Nanobody mutations at an interface with ThiS

The target is the sulfur carrier protein ThiS from Victivallales, and the binder is a nanobody (VHH). All structures and changes in binding described here come from computed models of the complex, not from measurement.

Target sequence: MEILWNGVPREISGGITVAEFLAACGMKPEAVVVELNDEITGAEELCRRLNAGDRLNAFRIVAGG

Starting nanobody sequence: QVQLQESGGGLVQAGGSLRLSCAVSGITASSANVYWYRQAPGKQRELVAIIRSDGSTAYADSAKGRFTISRDNTKNTVYLQMDNLKPEDTAVYYCNARYDGRNYWGQGTQVTVSS

Predicted starting complex, target first:
């Protein structure tokens, strides 16, 4: 299936979750802000399975100091 | 109903400073995570800074060291202090509050940094 990953088409395995996809991309959830379909997500959305046509963005963050 | 209103944008020369305000109504700002985003013409919007309900902050790499997010609970307002501004900081700046699983967006304030 295909999603838009940071605005670019990306082929993924069917049935994977947001958390699994981010881990496969080498991203830790605490190091990013995740948007799914134009909404900032919380921890409860990370176990949601990705669907074809989903728009997923992740923005890297560094702690304020 | 939750509403966010940005203000404080304008025209500033490179190297200058601006403070943006995000006035929050309908909820207590300290009960939400509040984000600043920006969108330059023809570009995808991008995260700038976060202040969480517990007061912790985080920044995009492009903002770290130049921008400071803060909250004044007596005014129910979140600020973005922007220092050492560069032309590439030119964008419409939006605040977002994430509260009770929902996202609320303001309408944006224009920041223009001239060389």
């Amino acid at each position: 299936m295909e999603i838009l990953w940071n605005g670019v088409p990306r082929e993924i395995s069917g049935g994977i979750t947001v958390a699994e996809f981010l881990a496969a991309c080498g991203m830790k959830p605490e190091a990013v802000v995740v948007e799914l379909n134009d909404e900032i997500t919380g921890a409860e959305e990370l176990c949601r399975r990705l669907n074809a046509g989903d728009r997923l963005n992740a923005f890297r963050i560094v702690a304020g100091g | 109903q939750v509403q966010l209103q940005e203000s404080g944008g304008g025209l500033v020369q490179a190297g200058g400073s601006l403070r943006l305000s995000c006035a929050v109504s309908g909820i207590t700002a300290s009960s939400a995570n509040v984000y600043w985003y920006r969108q330059a013409p023809g570009k995808q919007r991008e995260l700038v800074a976060i202040i969480r309900s517990d007061g912790s902050t985080a920044y995009a790499d492009s903002a770290k060291g130049r921008f400071t997010i803060s909250r004044d609970n007596t005014k129910n307002t979140v600020y973005l202090q922007m220092d050492n501004l560069k032309p590439e900081d030119t964008a419409v700046y939006y605040c977002n509050a994430r509260y009770d699983g929902r996202n609320y967006w303001g309408q944006g304030t224009q920041v223009t940094v001239s060389s």

Numbering runs sequentially along each chain and follows no antibody scheme. The site on the target includes a hydrophobic patch formed by Val33, Ile40, Phe59 and Ile61, the acidic residues Glu35, Glu39, Glu44 and Glu45, and the tail from Val62 to Gly64. In the starting design, the nanobody's Tyr35, Tyr37, Leu47 and Ile50 cover the patch, and its Arg45 forms a salt bridge with target Glu35. CDR2 pairs with the backbone of the tail, while CDR3 lies around target Ile40. Each trial mutates the incumbent, the best design up to that point, and is compared with it.

Trial 1, Val34Met + Arg98Tyr, is expected to leave affinity about the same, and the starting design stays. In CDR3, Arg98 forms a salt bridge with target Glu44 and a hydrogen bond to the Ile40 backbone. Tyrosine replaces these with hydrogen bonds to Glu44 and the Gly42 backbone, which may be an even exchange. Position 34 in CDR1 has no stable target contact with either side chain, and binder Tyr37 loses contact with target Phe59.

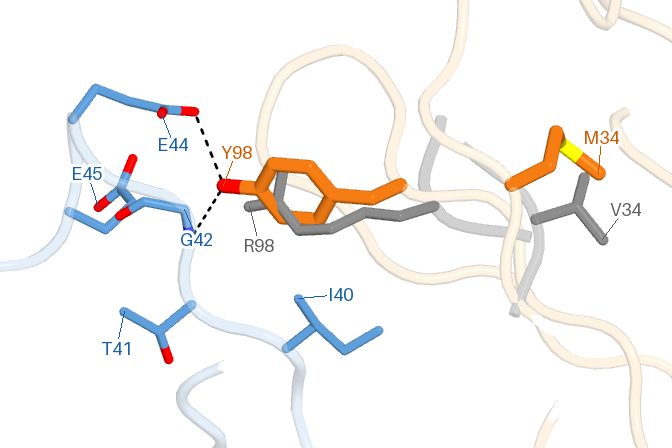
Arg98Tyr + Val34Met near target Ile40, Gly42 and Glu44, with old side chains in gray, new ones in orange and target residues in blue. Dashes in these pictures mark polar contacts in a single prediction; the text counts only contacts that most of the models share.

In trial 2, Arg98Tyr + Gly101Arg is expected to enhance affinity and becomes the incumbent. Tyr98 now hydrogen-bonds to target Glu45 as well as Glu44 and the Gly42 backbone. Arg101, also in CDR3, rests against Glu45, where glycine made no lasting contact. A long, positive side chain suits this acidic helix and plausibly explains the difference from trial 1, although it is not tested alone.

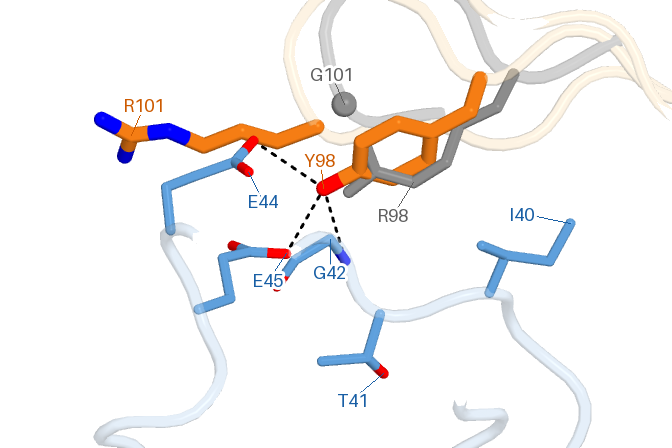
Arg98Tyr + Gly101Arg with target Ile40, Gly42, Glu44 and Glu45.

Trial 3 introduces Val34Met + Ile50Leu, giving what is expected to be a stronger binder, and both mutations are carried forward. In CDR2, Ile50 touches target Val33 and Ile61, whereas leucine touches only Ile61. Met34 remains out of contact. The contacts do not explain the gain, and neither mutation can be credited separately.

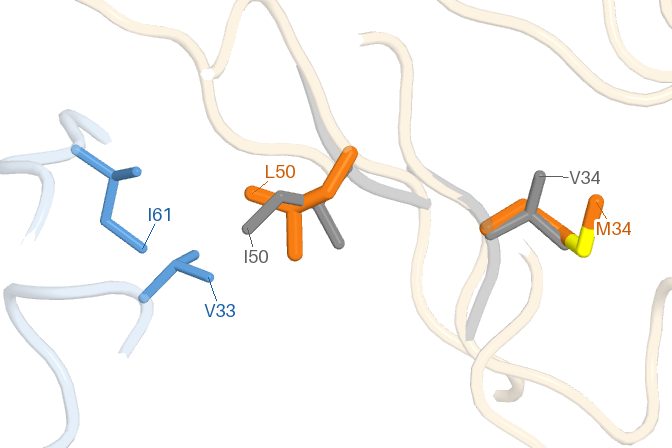
Ile50Leu + Val34Met with target Val33 and Ile61.

With Tyr98Leu + Arg101Lys in trial 4, no clear change in affinity is expected, so the incumbent stands. Leucine cannot make the tyrosine's hydrogen bonds and only grazes target Ile40 and Gly42. Lysine forms a salt bridge with target Glu45, where arginine lay against both Glu44 and Glu45. The new charge pair may offset what is lost at position 98.

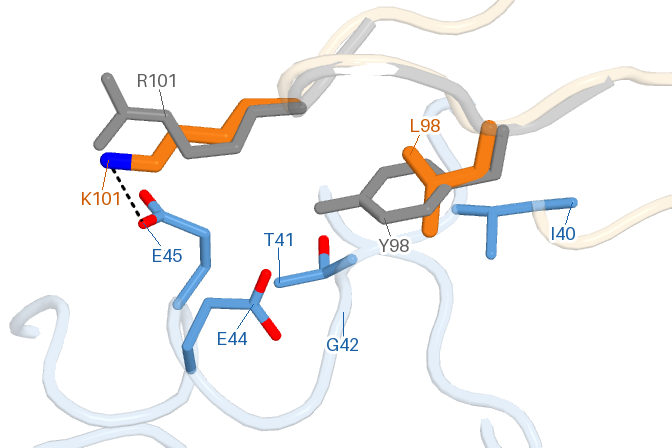
Tyr98Leu + Arg101Lys with target Ile40, Gly42, Glu44 and Glu45.

Trial 5 tests Thr28Ile, which is expected to have little effect on affinity and is not kept. Neither residue at this CDR1 position holds a contact with the target, so the added hydrophobic surface has no apparent partner.

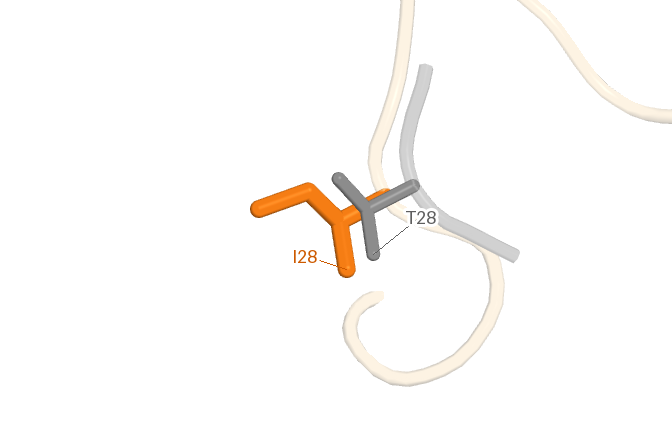
Thr28Ile, with no target residue near enough to be drawn.

In trial 6, Tyr98Met + Arg101Glu is expected to reduce affinity greatly and is discarded. Methionine lies against target Ile40 and Thr41 but loses the tyrosine's hydrogen bonds, and Glu101 places a negative charge close to target Glu44. Since trial 4 tolerates losing the tyrosine while position 101 stays positive, repulsion is a likely contributor, though the two mutations are not separated.

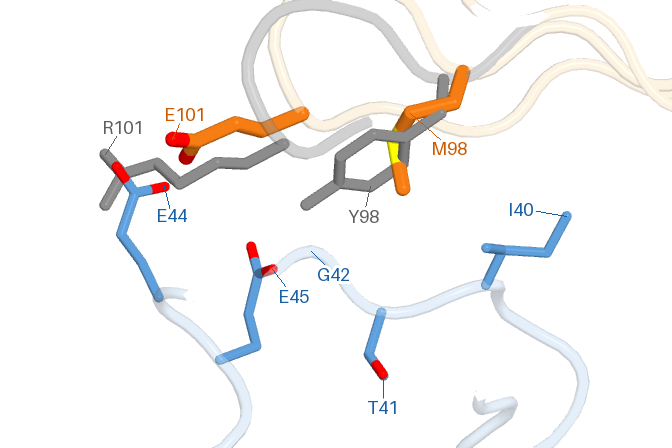
Tyr98Met + Arg101Glu with target Ile40, Thr41, Glu44 and Glu45.

Trial 7, Tyr59Met + Asn103Arg, is expected to give a much weaker binder and is rejected. In the incumbent, Tyr59 of CDR2 shares a backbone hydrogen bond with target Val62 and lies against Gly64. Asn103 of CDR3 fits against target Glu39 and Ile40 and hydrogen-bonds to the Ile40 backbone. The variant cannot be placed reliably on the target, so its contacts are unknown, and either mutation could be responsible.

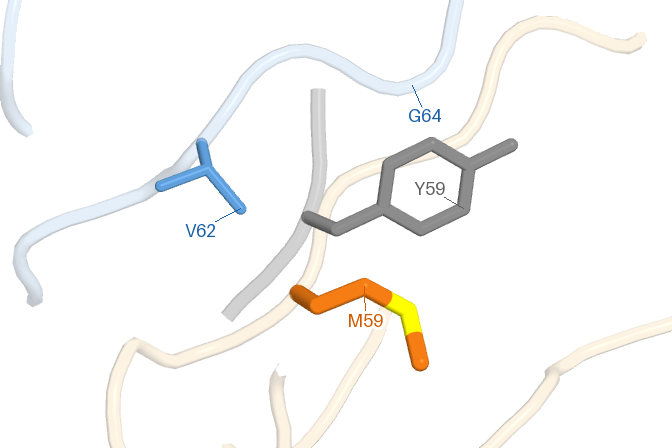
The Tyr59Met mutation with target Val62 and Gly64.

Asp100Arg, in trial 8, is expected to leave affinity essentially unchanged and is not adopted. Neither side chain at this CDR3 position engages the target consistently. Positive charge therefore seems to offer little unless it reaches the acidic residues.

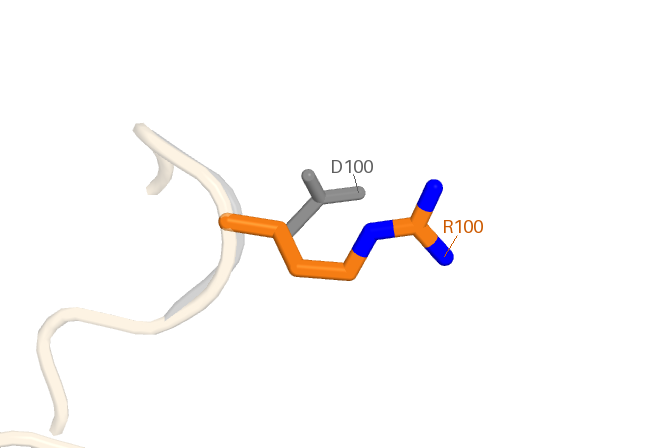
Asp100Arg, with no target residue within drawing range.

Trial 9 combines Tyr35Phe + Tyr59Asp, which is expected to reduce affinity, and the incumbent remains. In CDR1, phenylalanine preserves the tyrosine's packing on target Val33 and Ile40. Asp59 keeps the backbone bond to target Val62 but loses the contact with Gly64. Binder Asp61 gains a backbone bond to target Arg60, while binder Lys64 loses its bond to target Ala63 and Arg101 leaves target Glu45. Poorer packing along the tail may contribute, although a cost from removing the Tyr35 hydroxyl cannot be excluded.

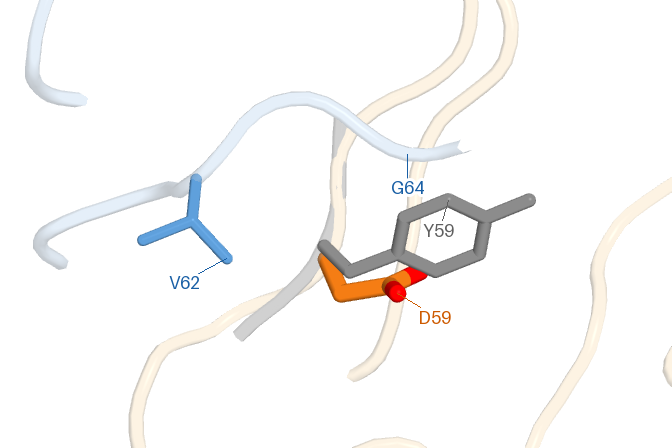
The Tyr59Asp mutation with target Val62 and Gly64.

Trial 10 makes the single mutation Ala58Trp. A far weaker binder is expected, and the mutation is dropped. Ala58 sits against target Ile61, between the two CDR2 residues that pair with the tail's backbone. Modelling finds no dependable binding arrangement for the variant, probably because the large indole does not fit where a methyl group did.

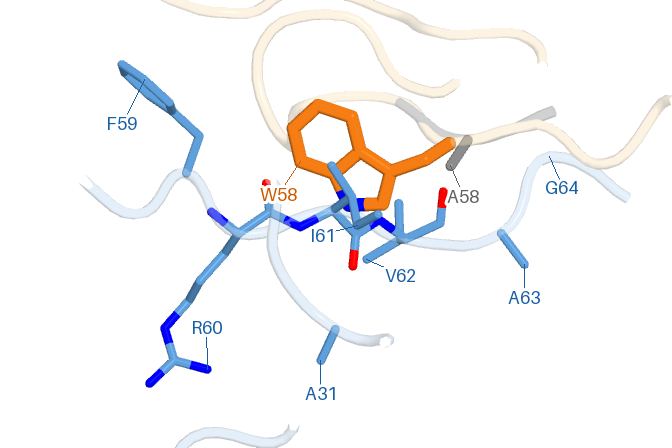
Ala58Trp laid onto the earlier design's pose, with target Phe59, Arg60, Ile61 and Val62.

In trial 11, Leu50Phe is expected to reduce affinity, so leucine stays. The ring touches both target Val33 and Ile61, whereas leucine touches only Ile61. The extra contact evidently does not guarantee a better fit, and the shape of an aromatic ring may suit this spot less well.

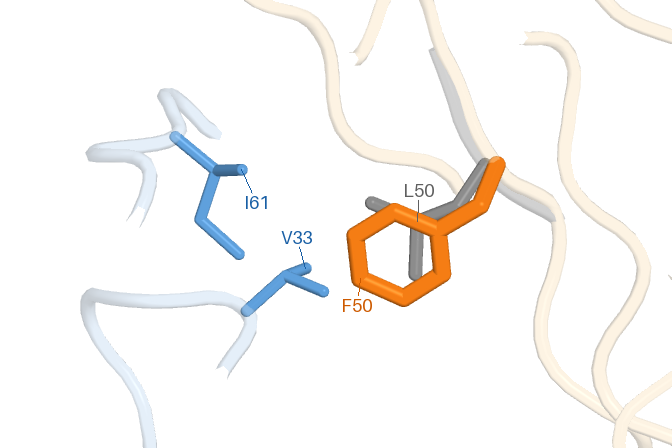
Leu50Phe with target Val33 and Ile61.

For Ala58Gly + Tyr98Ile in trial 12, affinity is expected to fall sharply, and neither mutation is kept. The variant's position on the target is too uncertain to assign contacts. Glycine removes the methyl group that meets target Ile61 and makes the backbone more flexible, while isoleucine lacks the hydroxyl for bonding to the target glutamates. Either loss could matter.

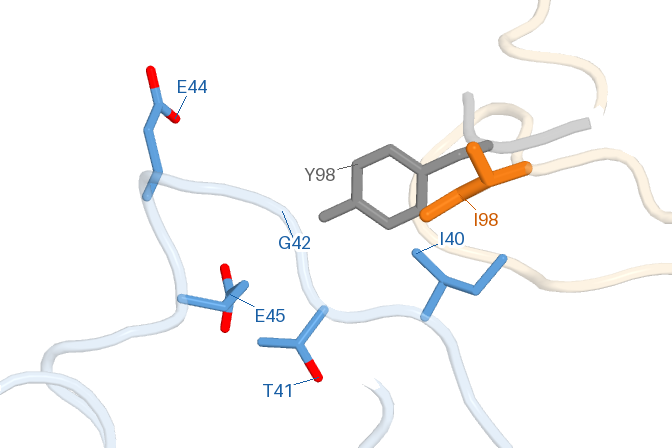
The Tyr98Ile mutation with target Ile40, Gly42, Glu44 and Glu45.

Trial 13, Asn96Pro, is expected to enhance affinity and becomes the incumbent. Both residues, at the base of CDR3, contact target Ile40. With proline, binder Tyr98 gains packing on target Thr41 and Glu45, and binder Leu50 reaches target Val33. The nonpolar ring suits an isoleucine neighbor, and its restricted backbone may hold the loop in a favorable shape.

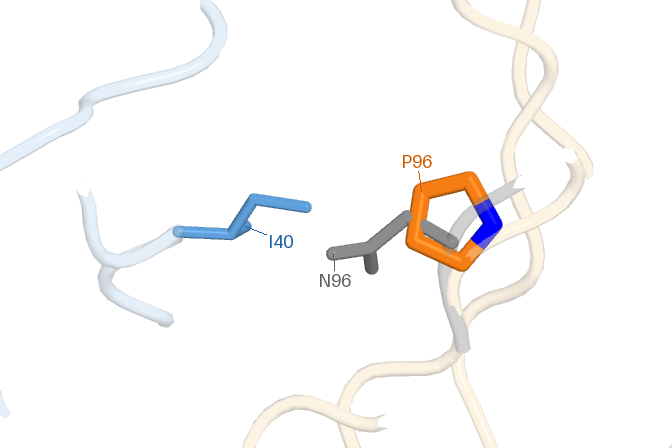
Asn96Pro with target Ile40.

In trial 14, Tyr98Arg + Arg101Gln is expected to yield a weaker binder and is set aside. Arg98 forms salt bridges with target Glu44 and Glu45 and bonds to the Ile40 backbone, but lacks the tyrosine's broad packing. Neutral Gln101 makes only marginal contact with the glutamates. Binder Asn103 trades packing on target Glu39 for a hydrogen bond, and binder Trp105 reaches Ile40. These new interactions apparently do not make up for the packing lost at the two mutated positions.

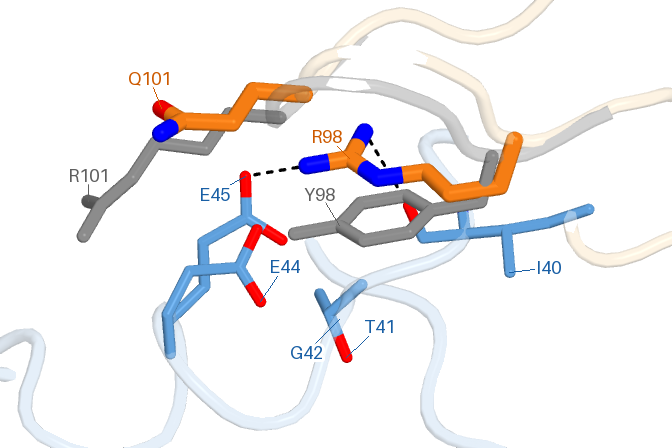
Tyr98Arg + Arg101Gln with target Ile40, Gly42, Glu44 and Glu45.

Trial 15 tests Tyr35Val + Arg101Lys. It is expected to reduce affinity severely and is not retained. No reliable bound model emerges. Valine is probably too short to span target Val33 and Ile40 as Tyr35 does, and it is the likelier cause because Lys101 is tolerated in trial 4, albeit in a different background.

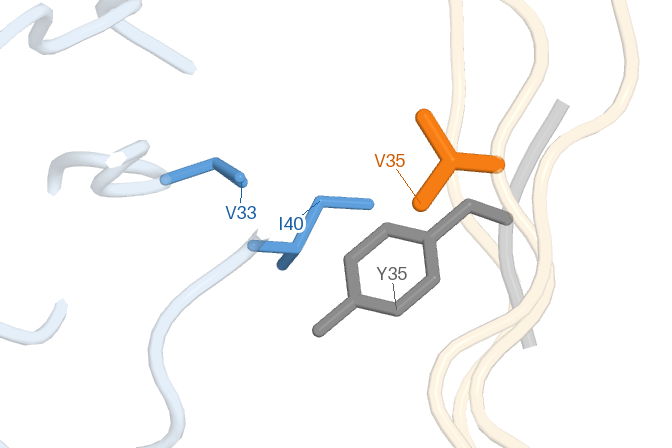
The Tyr35Val mutation with target Val33 and Ile40.

With Asn103Leu in trial 16, a much weaker binder is expected, and the incumbent is unchanged. Asparagine fits against target Glu39 and Ile40 and hydrogen-bonds to the Ile40 backbone, whereas the variant has no well-defined placement. Leucine is similar in size but nonpolar, which suggests that the amide matters here. Together with trial 7, this hints at a need for a compact polar residue.

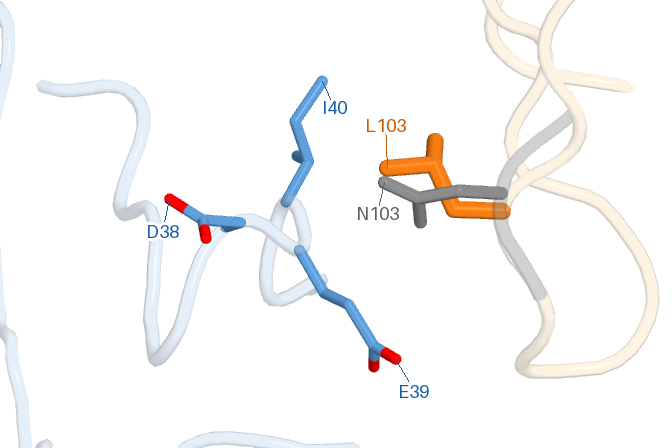
Asn103Leu with target Asp38, Glu39 and Ile40.

Trial 17, Tyr35Ile + Tyr59Asn, is expected to lower affinity greatly and is rejected. Ile35 keeps contact with target Ile40 but loses Val33, as does binder Leu50, although binder Tyr37 regains target Phe59. Asn59 retains the backbone bond to target Val62 without reaching Gly64. The larger drop than in trial 9, where position 35 stays aromatic, suggests that covering Val33 matters, though the residues at position 59 also differ.

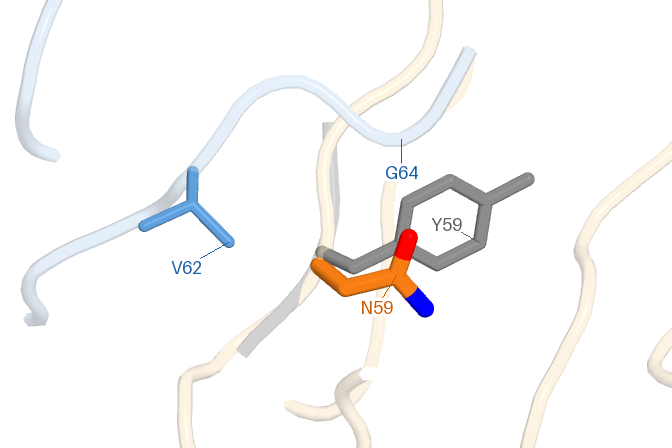
The Tyr59Asn mutation with target Val62 and Gly64.

In trial 18, Pro96Asn + Arg101Leu is expected to reduce affinity and is not carried forward. Asn96 still touches target Ile40, and Leu101 still lies against target Glu44 and Glu45, but without a complementary charge. Binder Leu50 loses target Val33, and binder Tyr98 loses its contact with Thr41 and its hydrogen bond to Glu44. Undoing trial 13 could account for the decline, leaving the cost of leucine uncertain.

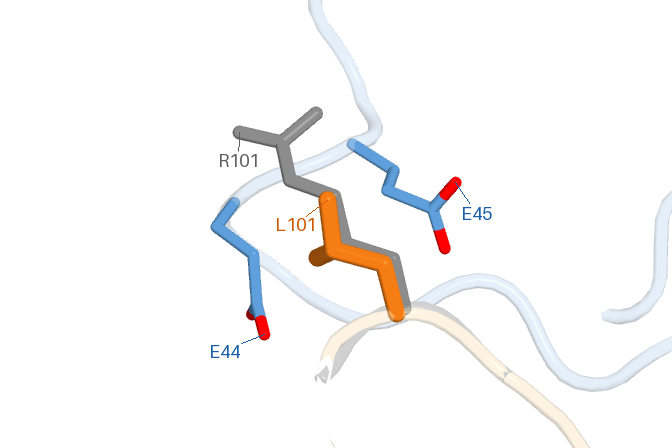
The Arg101Leu mutation with target Glu44 and Glu45.

Trial 19 introduces Leu50Ile + Arg52Ala, which is expected to be a weaker binder, so the incumbent holds. Leucine contacts target Val33 and Ile61, whereas isoleucine only brushes Ile61. Alanine at CDR2 position 52 gives up the arginine's slight contacts with target Glu30 and Ile61. The result agrees with trial 3 in suggesting a preference for leucine, but neither trial isolates it.

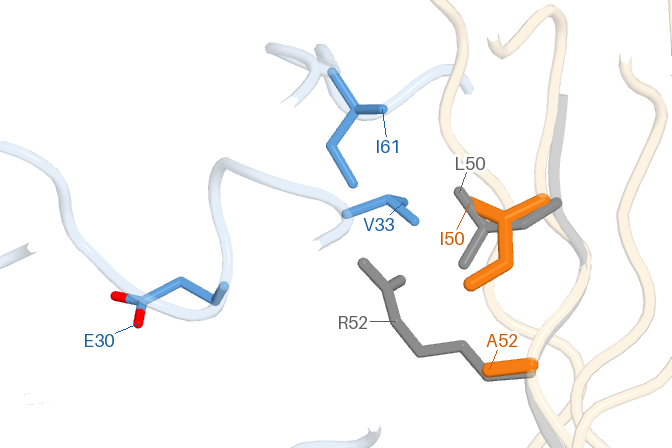
Leu50Ile + Arg52Ala with target Glu30, Val33 and Ile61.

The best design overall comes from trial 13 and carries Val34Met + Ile50Leu + Asn96Pro + Arg98Tyr + Gly101Arg. It is expected to be a much stronger binder than the starting design, and its interface is modelled with confidence.

Final nanobody sequence: QVQLQESGGGLVQAGGSLRLSCAVSGITASSANMYWYRQAPGKQRELVALIRSDGSTAYADSAKGRFTISRDNTKNTVYLQMDNLKPEDTAVYYCPAYYDRRNYWGQGTQVTVSS

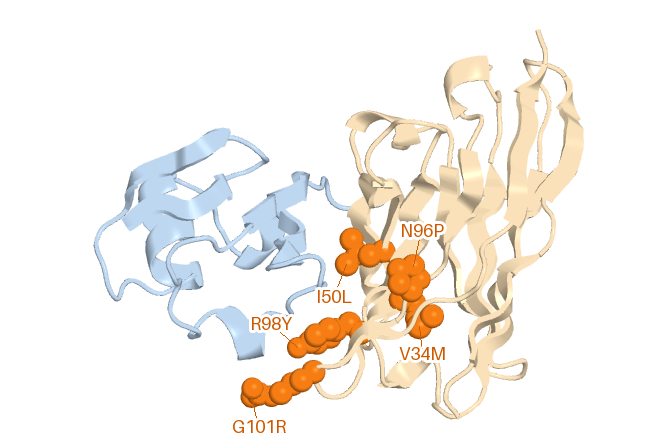
The final complex, with the target in pale blue, the binder in pale orange and side chains that differ from the start as orange spheres.

For this target, the predictions favor close coverage of the hydrophobic patch: an aromatic residue at binder position 35 across target Val33 and Ile40, leucine at 50 against Val33 and Ile61, and proline at 96 against Ile40. Along the target's tail, they favor alanine at binder position 58 and tyrosine at 59, with the backbone pairing to Val62 and Gly64 intact. Binder Tyr37, Arg45, Leu47, Thr57 and Lys64 also support the modelled interface but are never varied.

At the acidic edge, the predictions favor tyrosine at binder position 98 together with a positive side chain at 101, facing target Glu44 and Glu45, and asparagine at 103 beside Glu39 and Ile40. They argue against aromatic bulk at binder positions 50 and 58 and leucine at 103. On the less direct evidence of paired mutations, they also disfavor aliphatic residues at 35, short polar residues at 59 and negative charge at 101. The mutations tried at positions 28 and 100, which make no stable contact with the target, offer no predicted gain.